Researcher: The target is cytidylate kinase from the Terrabacteria group: MHITITGNLGSGKSTICKILEDKYGFEIYSTGKVQRELARQMNMTTLEMNQLMCSDHKYDNMIDDTTARISRENPDKNIIFDSRLAWHFVEKSFKVFLAVDLNVAAERVMNDNRGTEEQYSSLEEAKEKLYMRAQTENVRYKDIYNLEYFDYSNYNLVVESTYSSPELIASTIMKEAKDYYALVADNHGQMVQTTRVLLSPKSLYKDEIGNEEADILKDKISVYEKAKERWDANLVDANLPEVKIIAEKNGDSYKILSGLEDVKAAREAGIPFLFTTLNNQ

The starting design is a 64-residue minibinder: MEDLTIEEQQEIIFEMFLDPDNQEKALDAVLELLDSTPDREEKKKLMRFYYFLADAYDSDDFFD

Backbone model:
């Protein structure tokens, strides 16, 4: 099975890909690995390959074309394509977008070992830089590829990494990928355009829940607490109440249109994900 | 830097990117070069170079 994984900066994508490699037996093809493999095949250093790609228009799309070819030539291998745009170029793949809360992403980026500009760095400055970079990149994707990168309908799975362990996210991706490829098999091997959005209750509703409101919700909280006790033994949403969570995404915040009490109760119970319908994604 | 070709500037930026401590600065340098480049075909080429480096940065890919 082939999976493409992209997502926001600070989403933990590299850690999740490593778990999929080590625990689930996937081979990882990053954009850098594709370039290194091409350089080796052409008897070039990585630096010489980069010079060729920079100076000769014949090679402008070489990485994307090679990425797509690796997928076509290896249909029976378990492969992760770790690239921003592999979801577009790798037709026969389960397409994953890793979402992350901007505050958490900014904290992760500031704490990275890659060095920092401490003199001008703050959490608010890091958040602004991440936001502006993402917007600039989205405009460029549209200009070059005619793509809406943040249109969640591009992907088969959108999963939030903000408050969940990398191991839980990797197991969730595997479960969703297996179910997806069962649908593909039922569709005569043809890829299916379906999207599931899994968001943290903590991201869906960020305000304080006072003691009085928690007391009003206590019976519903108890239902979600019981569902959580069985979480690791079941599918992501198998034990949850059948409630339709409907929301609108406004930047990095959400307006809950349906299921607000369930979102609050799930948050208090520590449920990692809710299946969410986004009206404006 | 004004006497350097775009390709020569890309090479300098790529060498900067090979140092893990300078990867964000290298990404910013590509964006600055892109903004100072008026030719549309050269802009597209720089945008592909940016996305190549950004993917490597996102994946913690380090070149030998």
């Amino acid at each position: 099975m082939h999976i493409t994984i992209t997502g926001n900066l600070g989403s933990g994508k590299s850690t999740i890909c490593k778990i999929l490699e080590d625990k689930y037996g996937f081979e990882i093809y990053s954009t850098g690995k594709v370039q290194r493999e091409l350089a080796r095949q052409m008897n070039m250093t990585t630096l010489e390959m980069n010079q060729l790609m920079c100076s000769d228009h014949k090679y402008d799309n070489m990485i994307d074309d090679t990425t797509a070819r690796i997928s076509r030539e290896n249909p029976d291998k378990n492969i992760i394509f770790d690239s921003r745009l592999a979801w577009h170029f790798v037709e026969k793949s389960f397409k994953v977008f890793l979402a992350v809360d901007l505050n958490v992403a900014a904290e992760r980026v500031m704490n990275d070992n890659r060095g920092t500009e401490e003199q001008y760095s703050s959490l608010e400055e890091a958040k602004e830089k991440l936001y502006m970079r993402a917007q600039t990149e989205n405009v460029r994707y549209k200009d070059i590829y005619n793509l809406e990168y943040f249109d969640y309908s591009n992907y088969n799975l959108v999963v939030e990494s903000t408050y969940s362990s990398p191991e839980l996210i990797a197991s969730t991706i595997m479960k969703e990928a297996k179910d997806y490829y069962a649908l593909v098999a039922d569709n005569h091997g043809q890829m299916v355009q379906t999207t599931r959005v899994l968001l943290s209750p903590k991201s869906l509703y960020k305000d304080e829940i006072g003691n009085e409101e928690a007391d009003i919700l206590k019976d519903k909280i108890s239902v979600y607490e019981k569902a959580k006790e069985r979480w690791d033994a079941n599918l992501v949403d198998a034990n949850l109440p059948e409630v339709k969570i409907i929301a609108e995404k406004n930047g990095d915040s959400y307006k809950i249109l349906s299921g607000l009490e369930d979102v609050k109760a799930a948050r208090e119970a520590g449920i990692p994900f809710l299946f969410t319908t986004l009206n404006n994604q | 830097m004004e006497d350097l070709t775009i390709e020569e500037q890309q090479e300098i930026i790529f060498e900067m990117f090979l140092d893990p401590d300078n990867q964000e600065k290298a990404l910013d340098a590509v964006l600055e070069l892109l903004d100072s480049t008026p030719d549309r075909e050269e802009k597209k080429k720089l945008m592909r170079f940016y996305y190549f480096l950004a993917d490597a940065y996102d994946s913690d890919d380090f070149f030998d």

Where does it sit?

Modeller: Its third helix lies against target Thr31, Ser83 and Arg84 and reaches the helix bearing Glu137 and Tyr141. Its first helix meets target Leu47 through Cys54, while its second forms salt bridges with target Arg133 and Arg140. All structures and binding outcomes here are computed predictions, not measured results.

Researcher: Each candidate is compared with the parent, the best design so far. What about lysine 45 to glutamate, tyrosine 50 to lysine and phenylalanine 63 to serine?

Modeller: That candidate ranks worse. Binder position 45 loses its hydrogen bond to the target's Cys54 backbone. The new Lys50 pairs with target Glu137 but sits near positive Arg133, whose salt bridge to binder Asp28 disappears. Repulsion may contribute.

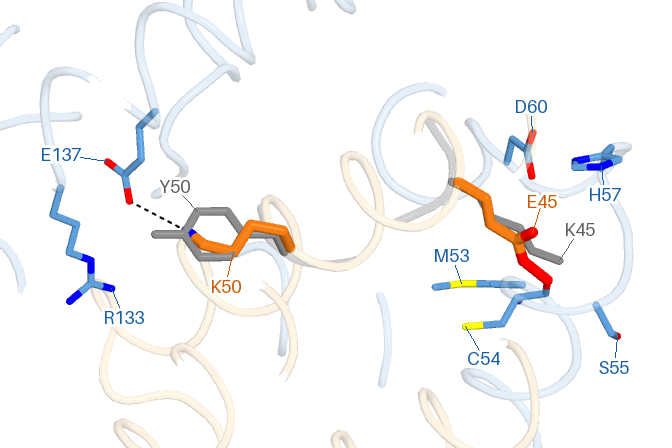
Lysine 45 to glutamate and tyrosine 50 to lysine near target Cys54, Arg133 and Glu137, with old side chains gray, new ones orange and target residues blue. Here and below, any dashes link polar atoms that lie close in one sampled model; a bond that most other predictions lack is treated as absent in the text.

Researcher: And glutamine 10 to methionine, leucine 34 to tyrosine and tyrosine 51 to methionine?

Modeller: The calculation favors them, making this the parent. Binder Met10 still rests on target Cys54, and the larger Tyr34 settles against target Arg140. Flexible Met51 keeps target Tyr141 and trades Tyr145 for Arg84 and Leu85. Better packing is plausible, though no single mutation can take the credit.

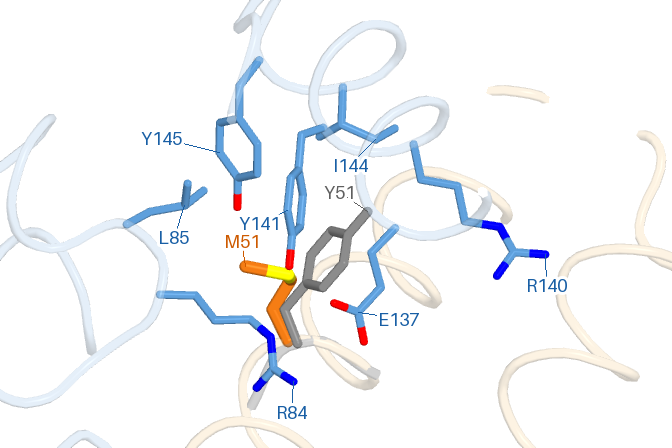
Tyrosine 51 to methionine among target Arg84, Leu85, Tyr141 and Tyr145.

Researcher: How about tyrosine 34 to leucine, phenylalanine 52 to leucine and aspartate 60 to glycine?

Modeller: The ranking is about the same, so the parent stays. Binder Leu34 covers target Arg140 and Ile144, while Leu52 keeps target Gln35 but leaves Thr31. The replaced aspartate only grazes target Arg114.

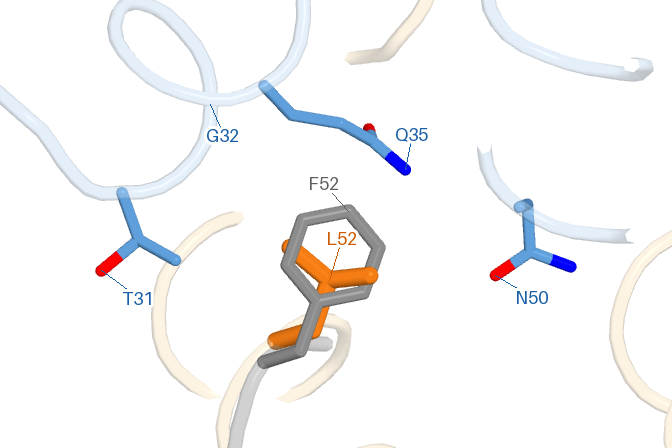
Phenylalanine 52 to leucine beside target Thr31 and Gln35.

Researcher: What comes of tyrosine 34 to lysine, phenylalanine 52 to serine and aspartate 61 to tryptophan?

Modeller: By the model, this candidate is less likely to bind. Tryptophan gives up the aspartate's hydrogen bonds to target Ser30 and Gly32 and its salt bridge with Arg36. Binder Lys34 finds no lasting partner, and although Ser52 hydrogen-bonds to target Asn50, the binder shifts position.

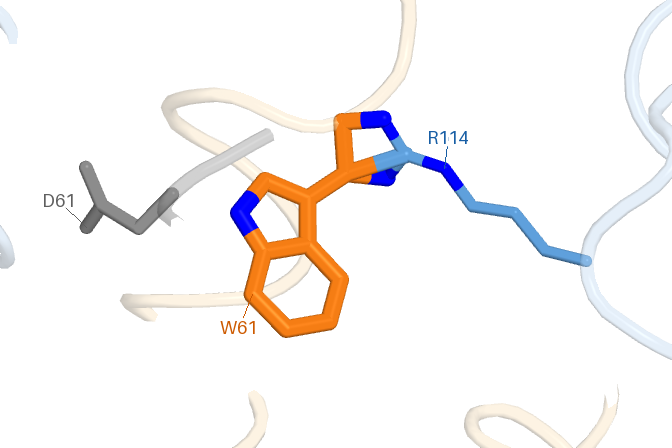
Aspartate 61 to tryptophan with target Arg114, the old binder overlaid on the new pose.

Researcher: And aspartate 58 to methionine, serine 59 to aspartate and phenylalanine 63 to lysine?

Modeller: The design is predicted to bind far more weakly. Binder Met58 touches target Leu9 but forfeits the salt bridge with Arg84. Binder Asp59 pairs with target Lys13, yet puts negative charge beside target Asp82, the serine's hydrogen-bond partner. Binder Lys63 also loses the phenylalanine's packing around target Gln35 and Thr46. Each could be costly.

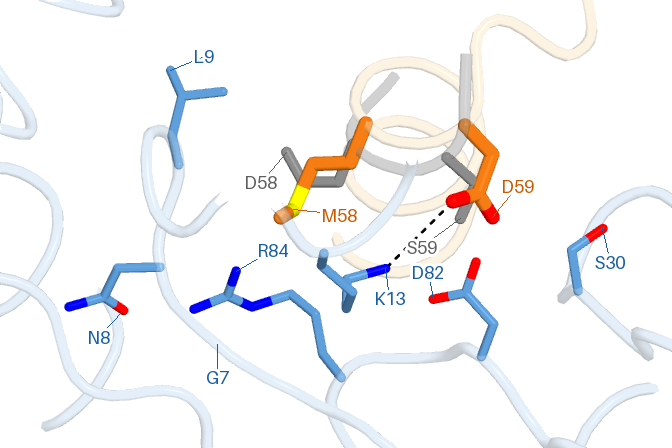
Aspartate 58 to methionine and serine 59 to aspartate near target Leu9, Lys13, Asp82 and Arg84.

Researcher: What about phenylalanine 49 to tyrosine with methionine 51 to isoleucine?

Modeller: The pair is computed to be favorable and is carried forward. Where phenylalanine only brushes target Asn50, tyrosine hydrogen-bonds to it and lies against target Cys54. Binder Ile51 keeps target Arg84 and Tyr141, exchanging Leu85 for Tyr145. The added hydroxyl, the branched side chain or both may improve the fit.

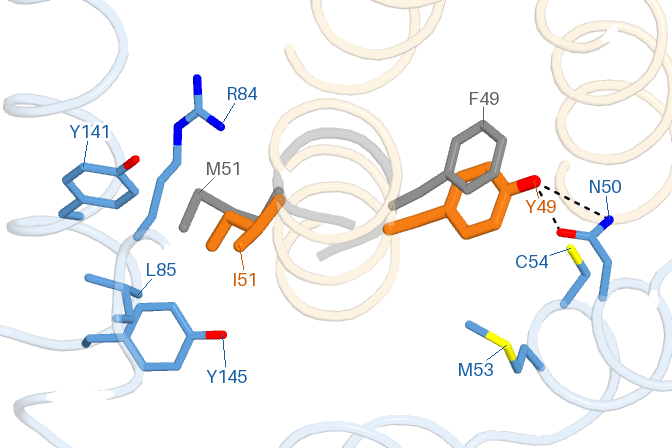
Methionine 51 to isoleucine and phenylalanine 49 to tyrosine with target Asn50, Cys54, Tyr141 and Tyr145.

Researcher: How do tyrosine 34 to leucine, lysine 45 to arginine and phenylalanine 52 to isoleucine fare?

Modeller: They rank about level with the parent, which stays. Binder Arg45 adds a hydrogen bond to target His57 and a salt bridge with target Asp60. However, Leu34 lacks the tyrosine's bond to target Asp143, and Ile52 only skims target Thr31 and Gln35. Gains and losses may cancel.

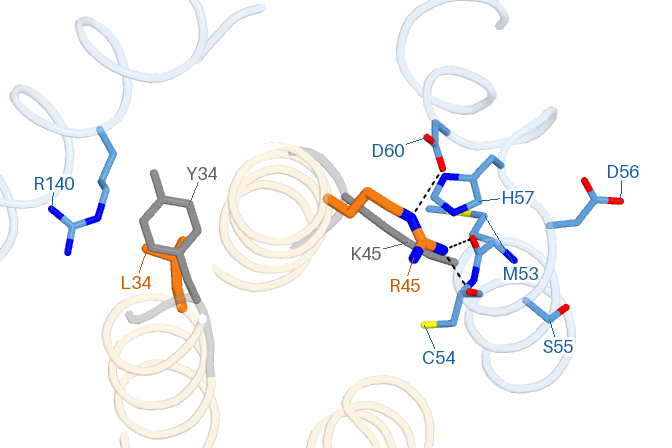
Lysine 45 to arginine and tyrosine 34 to leucine near target His57, Asp60 and Arg140.

Researcher: And arginine 48 to lysine, alanine 56 to leucine and aspartate 61 to glutamate?

Modeller: This candidate is predicted to bind more tightly and becomes the parent. Binder Lys48 keeps the hydrogen bond to target Asn61 and reaches Tyr145. Binder Glu61 retains target Ser30 while bonding to the Gly32 backbone and forming a salt bridge with Arg36, so the longer acid may suit this polar patch. The new Leu56 makes little contact.

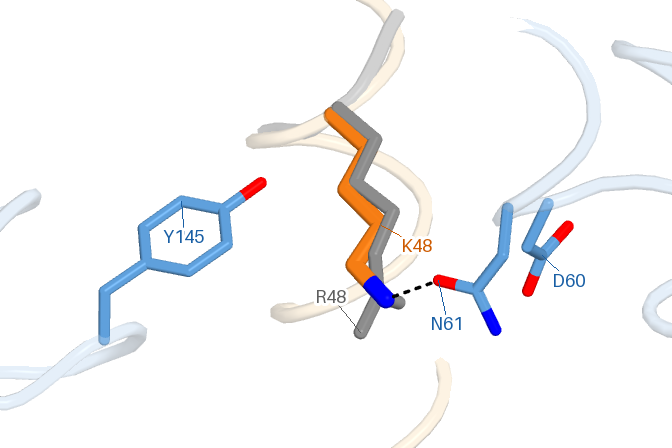
Arginine 48 to lysine beside target Asp60, Asn61 and Tyr145.

Researcher: What about lysine 43 to arginine with lysine 45 to arginine?

Modeller: The computed effect is roughly neutral, and neither is kept. Binder Arg43 gains a salt bridge with target Asp143, while Arg45 preserves the one with target Asp60. The contacts don't explain why the extra pairing brings no benefit.

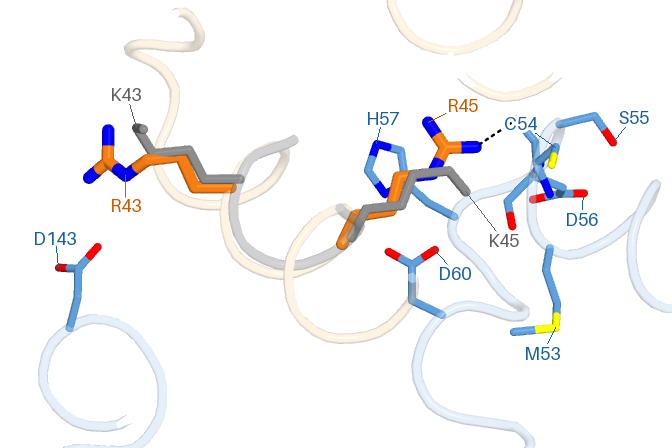
Lysine 45 to arginine and lysine 43 to arginine near target Asp60 and Asp143.

Researcher: How about glutamate 7 to methionine, arginine 40 to valine and aspartate 55 to proline?

Modeller: The calculation strongly disfavors them and cannot place the binder reliably. In the parent, Asp55 hydrogen-bonds to target Thr31 and the Arg84 backbone, and pairs with that arginine's charge. Binder Arg40 pairs with target Asp143, and Glu7 touches target Ser55. Proline cannot supply the aspartate's bonds and may distort the helix, though its effect isn't isolated.

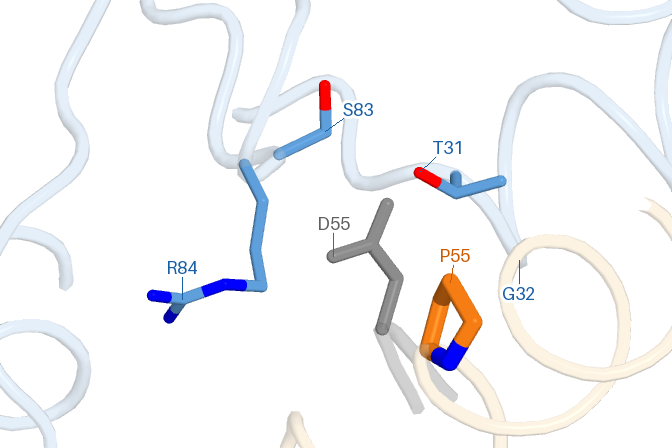
Aspartate 55 to proline with target Thr31, Ser83 and Arg84.

Researcher: And tyrosine 50 to phenylalanine with aspartate 55 to tyrosine?

Modeller: Binding is far less likely by the model, again with no dependable placement. Phenylalanine lacks the hydroxyl for bonding to target Glu137, and tyrosine puts a bulky neutral ring where an acid meets target Arg84. Both candidates that replace binder Asp55 fall sharply, suggesting it is an anchor.

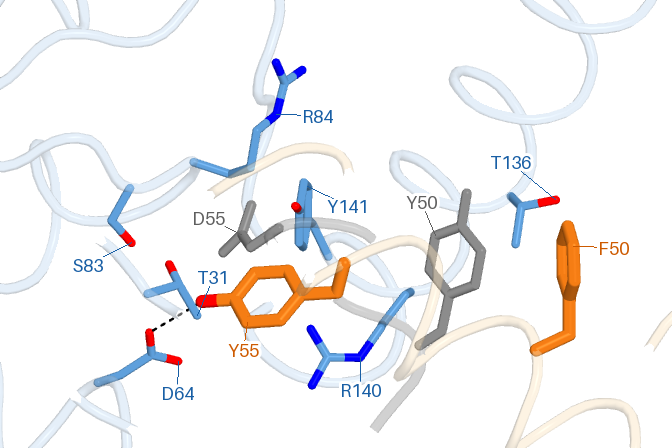
Aspartate 55 to tyrosine and tyrosine 50 to phenylalanine with target Thr31, Arg84 and Tyr141.

Researcher: What comes of tyrosine 49 to asparagine, phenylalanine 52 to threonine and phenylalanine 63 to leucine?

Modeller: Predicted binding hardly changes, so the parent stands. Binder Asn49 preserves the hydrogen bond to target Asn50, and Leu63 still covers target Thr46 and Leu47. Binder Thr52 makes only glancing contacts, suggesting that the ring there is dispensable.

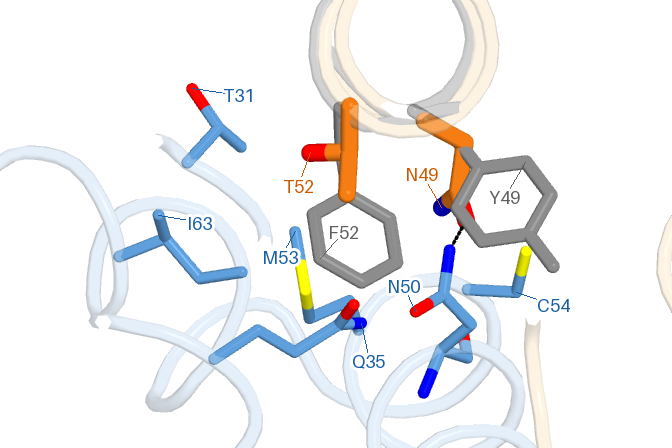
Phenylalanine 52 to threonine and tyrosine 49 to asparagine near target Thr31, Gln35 and Asn50.

Researcher: And lysine 45 to arginine, lysine 48 to arginine and aspartate 64 to glutamate?

Modeller: These rank about the same and aren't adopted. Binder Arg45 still pairs with target Asp60, Arg48 adds a salt bridge with target Asp64, and binder Glu64 holds target Thr46 through its own backbone. Every charge is conserved, which may explain the tolerance.

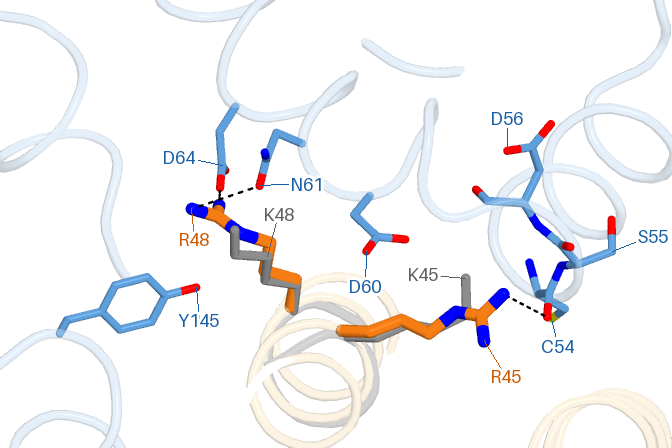
Lysine 45 to arginine and lysine 48 to arginine beside target Asp60, Asn61 and Asp64.

Researcher: How does phenylalanine 14 to asparagine fare with tyrosine 57 to aspartate?

Modeller: The combination is computed to be unfavorable. Binder Asn14 trades packing against target Leu47 and Asn50 for a hydrogen bond to Gln51. Binder Asp57 leaves target Arg114 for a salt bridge with Arg133, and the pose moves. The new polar contacts apparently cannot replace what the rings provide.

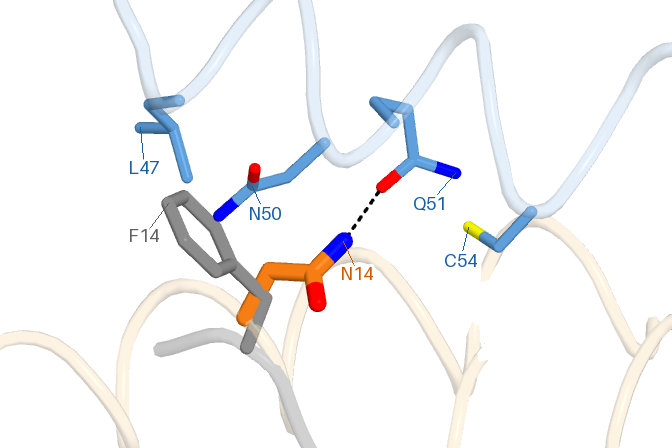
Phenylalanine 14 to asparagine near target Leu47, Asn50 and Gln51.

Researcher: What about lysine 45 to arginine, phenylalanine 52 to isoleucine and serine 59 to threonine?

Modeller: This candidate ranks better and becomes the parent. Binder Arg45 hydrogen-bonds to target His57 but lacks the salt bridge with target Asp60, while binder Ile52 and Thr59 touch only lightly. The first helix gains contacts with target Gln51 and Cys54. The cause is unclear, since Arg45 and Ile52 also appear together in a neutral candidate.

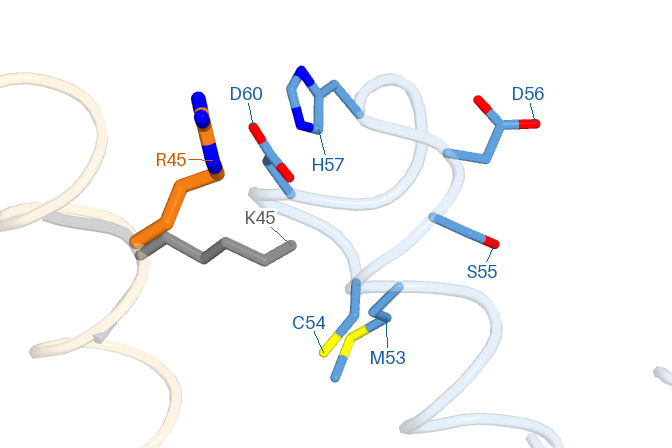
Lysine 45 to arginine beside target His57 and Asp60.

Researcher: And tyrosine 34 to valine with lysine 43 to arginine?

Modeller: Weaker binding is predicted, so the parent stays. Valine loses the hydrogen bond to target Asp143 and scarcely reaches Arg140 and Ile144. Binder Arg43 pairs with target Asp143, as it does in a neutral candidate, so the short valine is the likelier cause.

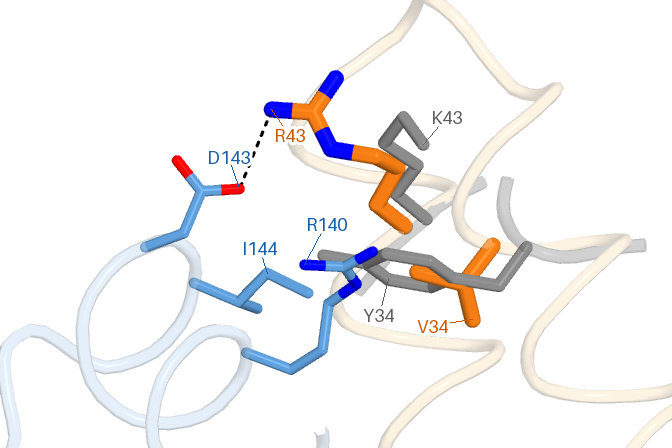
Tyrosine 34 to valine and lysine 43 to arginine near target Arg140, Asp143 and Ile144.

Researcher: Which design is best overall?

Modeller: The current parent, which ranks far better than the start. It carries the new Met10, Tyr34, Arg45, Lys48, Tyr49, Ile51, Ile52, Leu56, Thr59 and Glu61: MEDLTIEEQMEIIFEMFLDPDNQEKALDAVLELYDSTPDREEKKRLMKYYIILADLYDTDEFFD

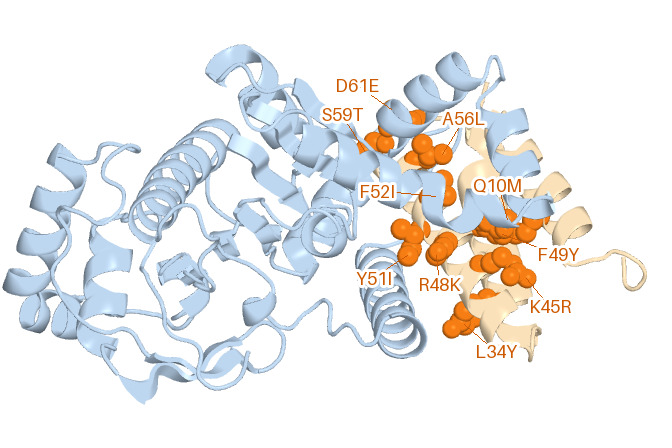
The final complex, target pale blue and binder pale orange, with side chains that differ from the start as orange spheres.

Researcher: What does this target want from a binder?

Modeller: The mutations come in groups, so individual roles are inferred. The predictions favor acids at binder positions 55 and 58 facing target Arg84, and another at 61 facing target Ser30 and Arg36.

They also favor a hydrophobic side chain such as isoleucine at binder position 51, against target Tyr141 and Tyr145, and a hydrogen-bonding one at 49 for target Asn50. Binder position 34 seems to need the reach of tyrosine or leucine to cover target Arg140. Rings at binder positions 14, 50 and 57, phenylalanine or leucine at 63, and positive residues at 45 and 48 complete the favored pattern, while 52 tolerates several smaller side chains.

The predictions argue most against replacing binder Asp55. They also discourage placing like charges beside target Asp82 or Arg133, and giving up good packing simply to gain a salt bridge.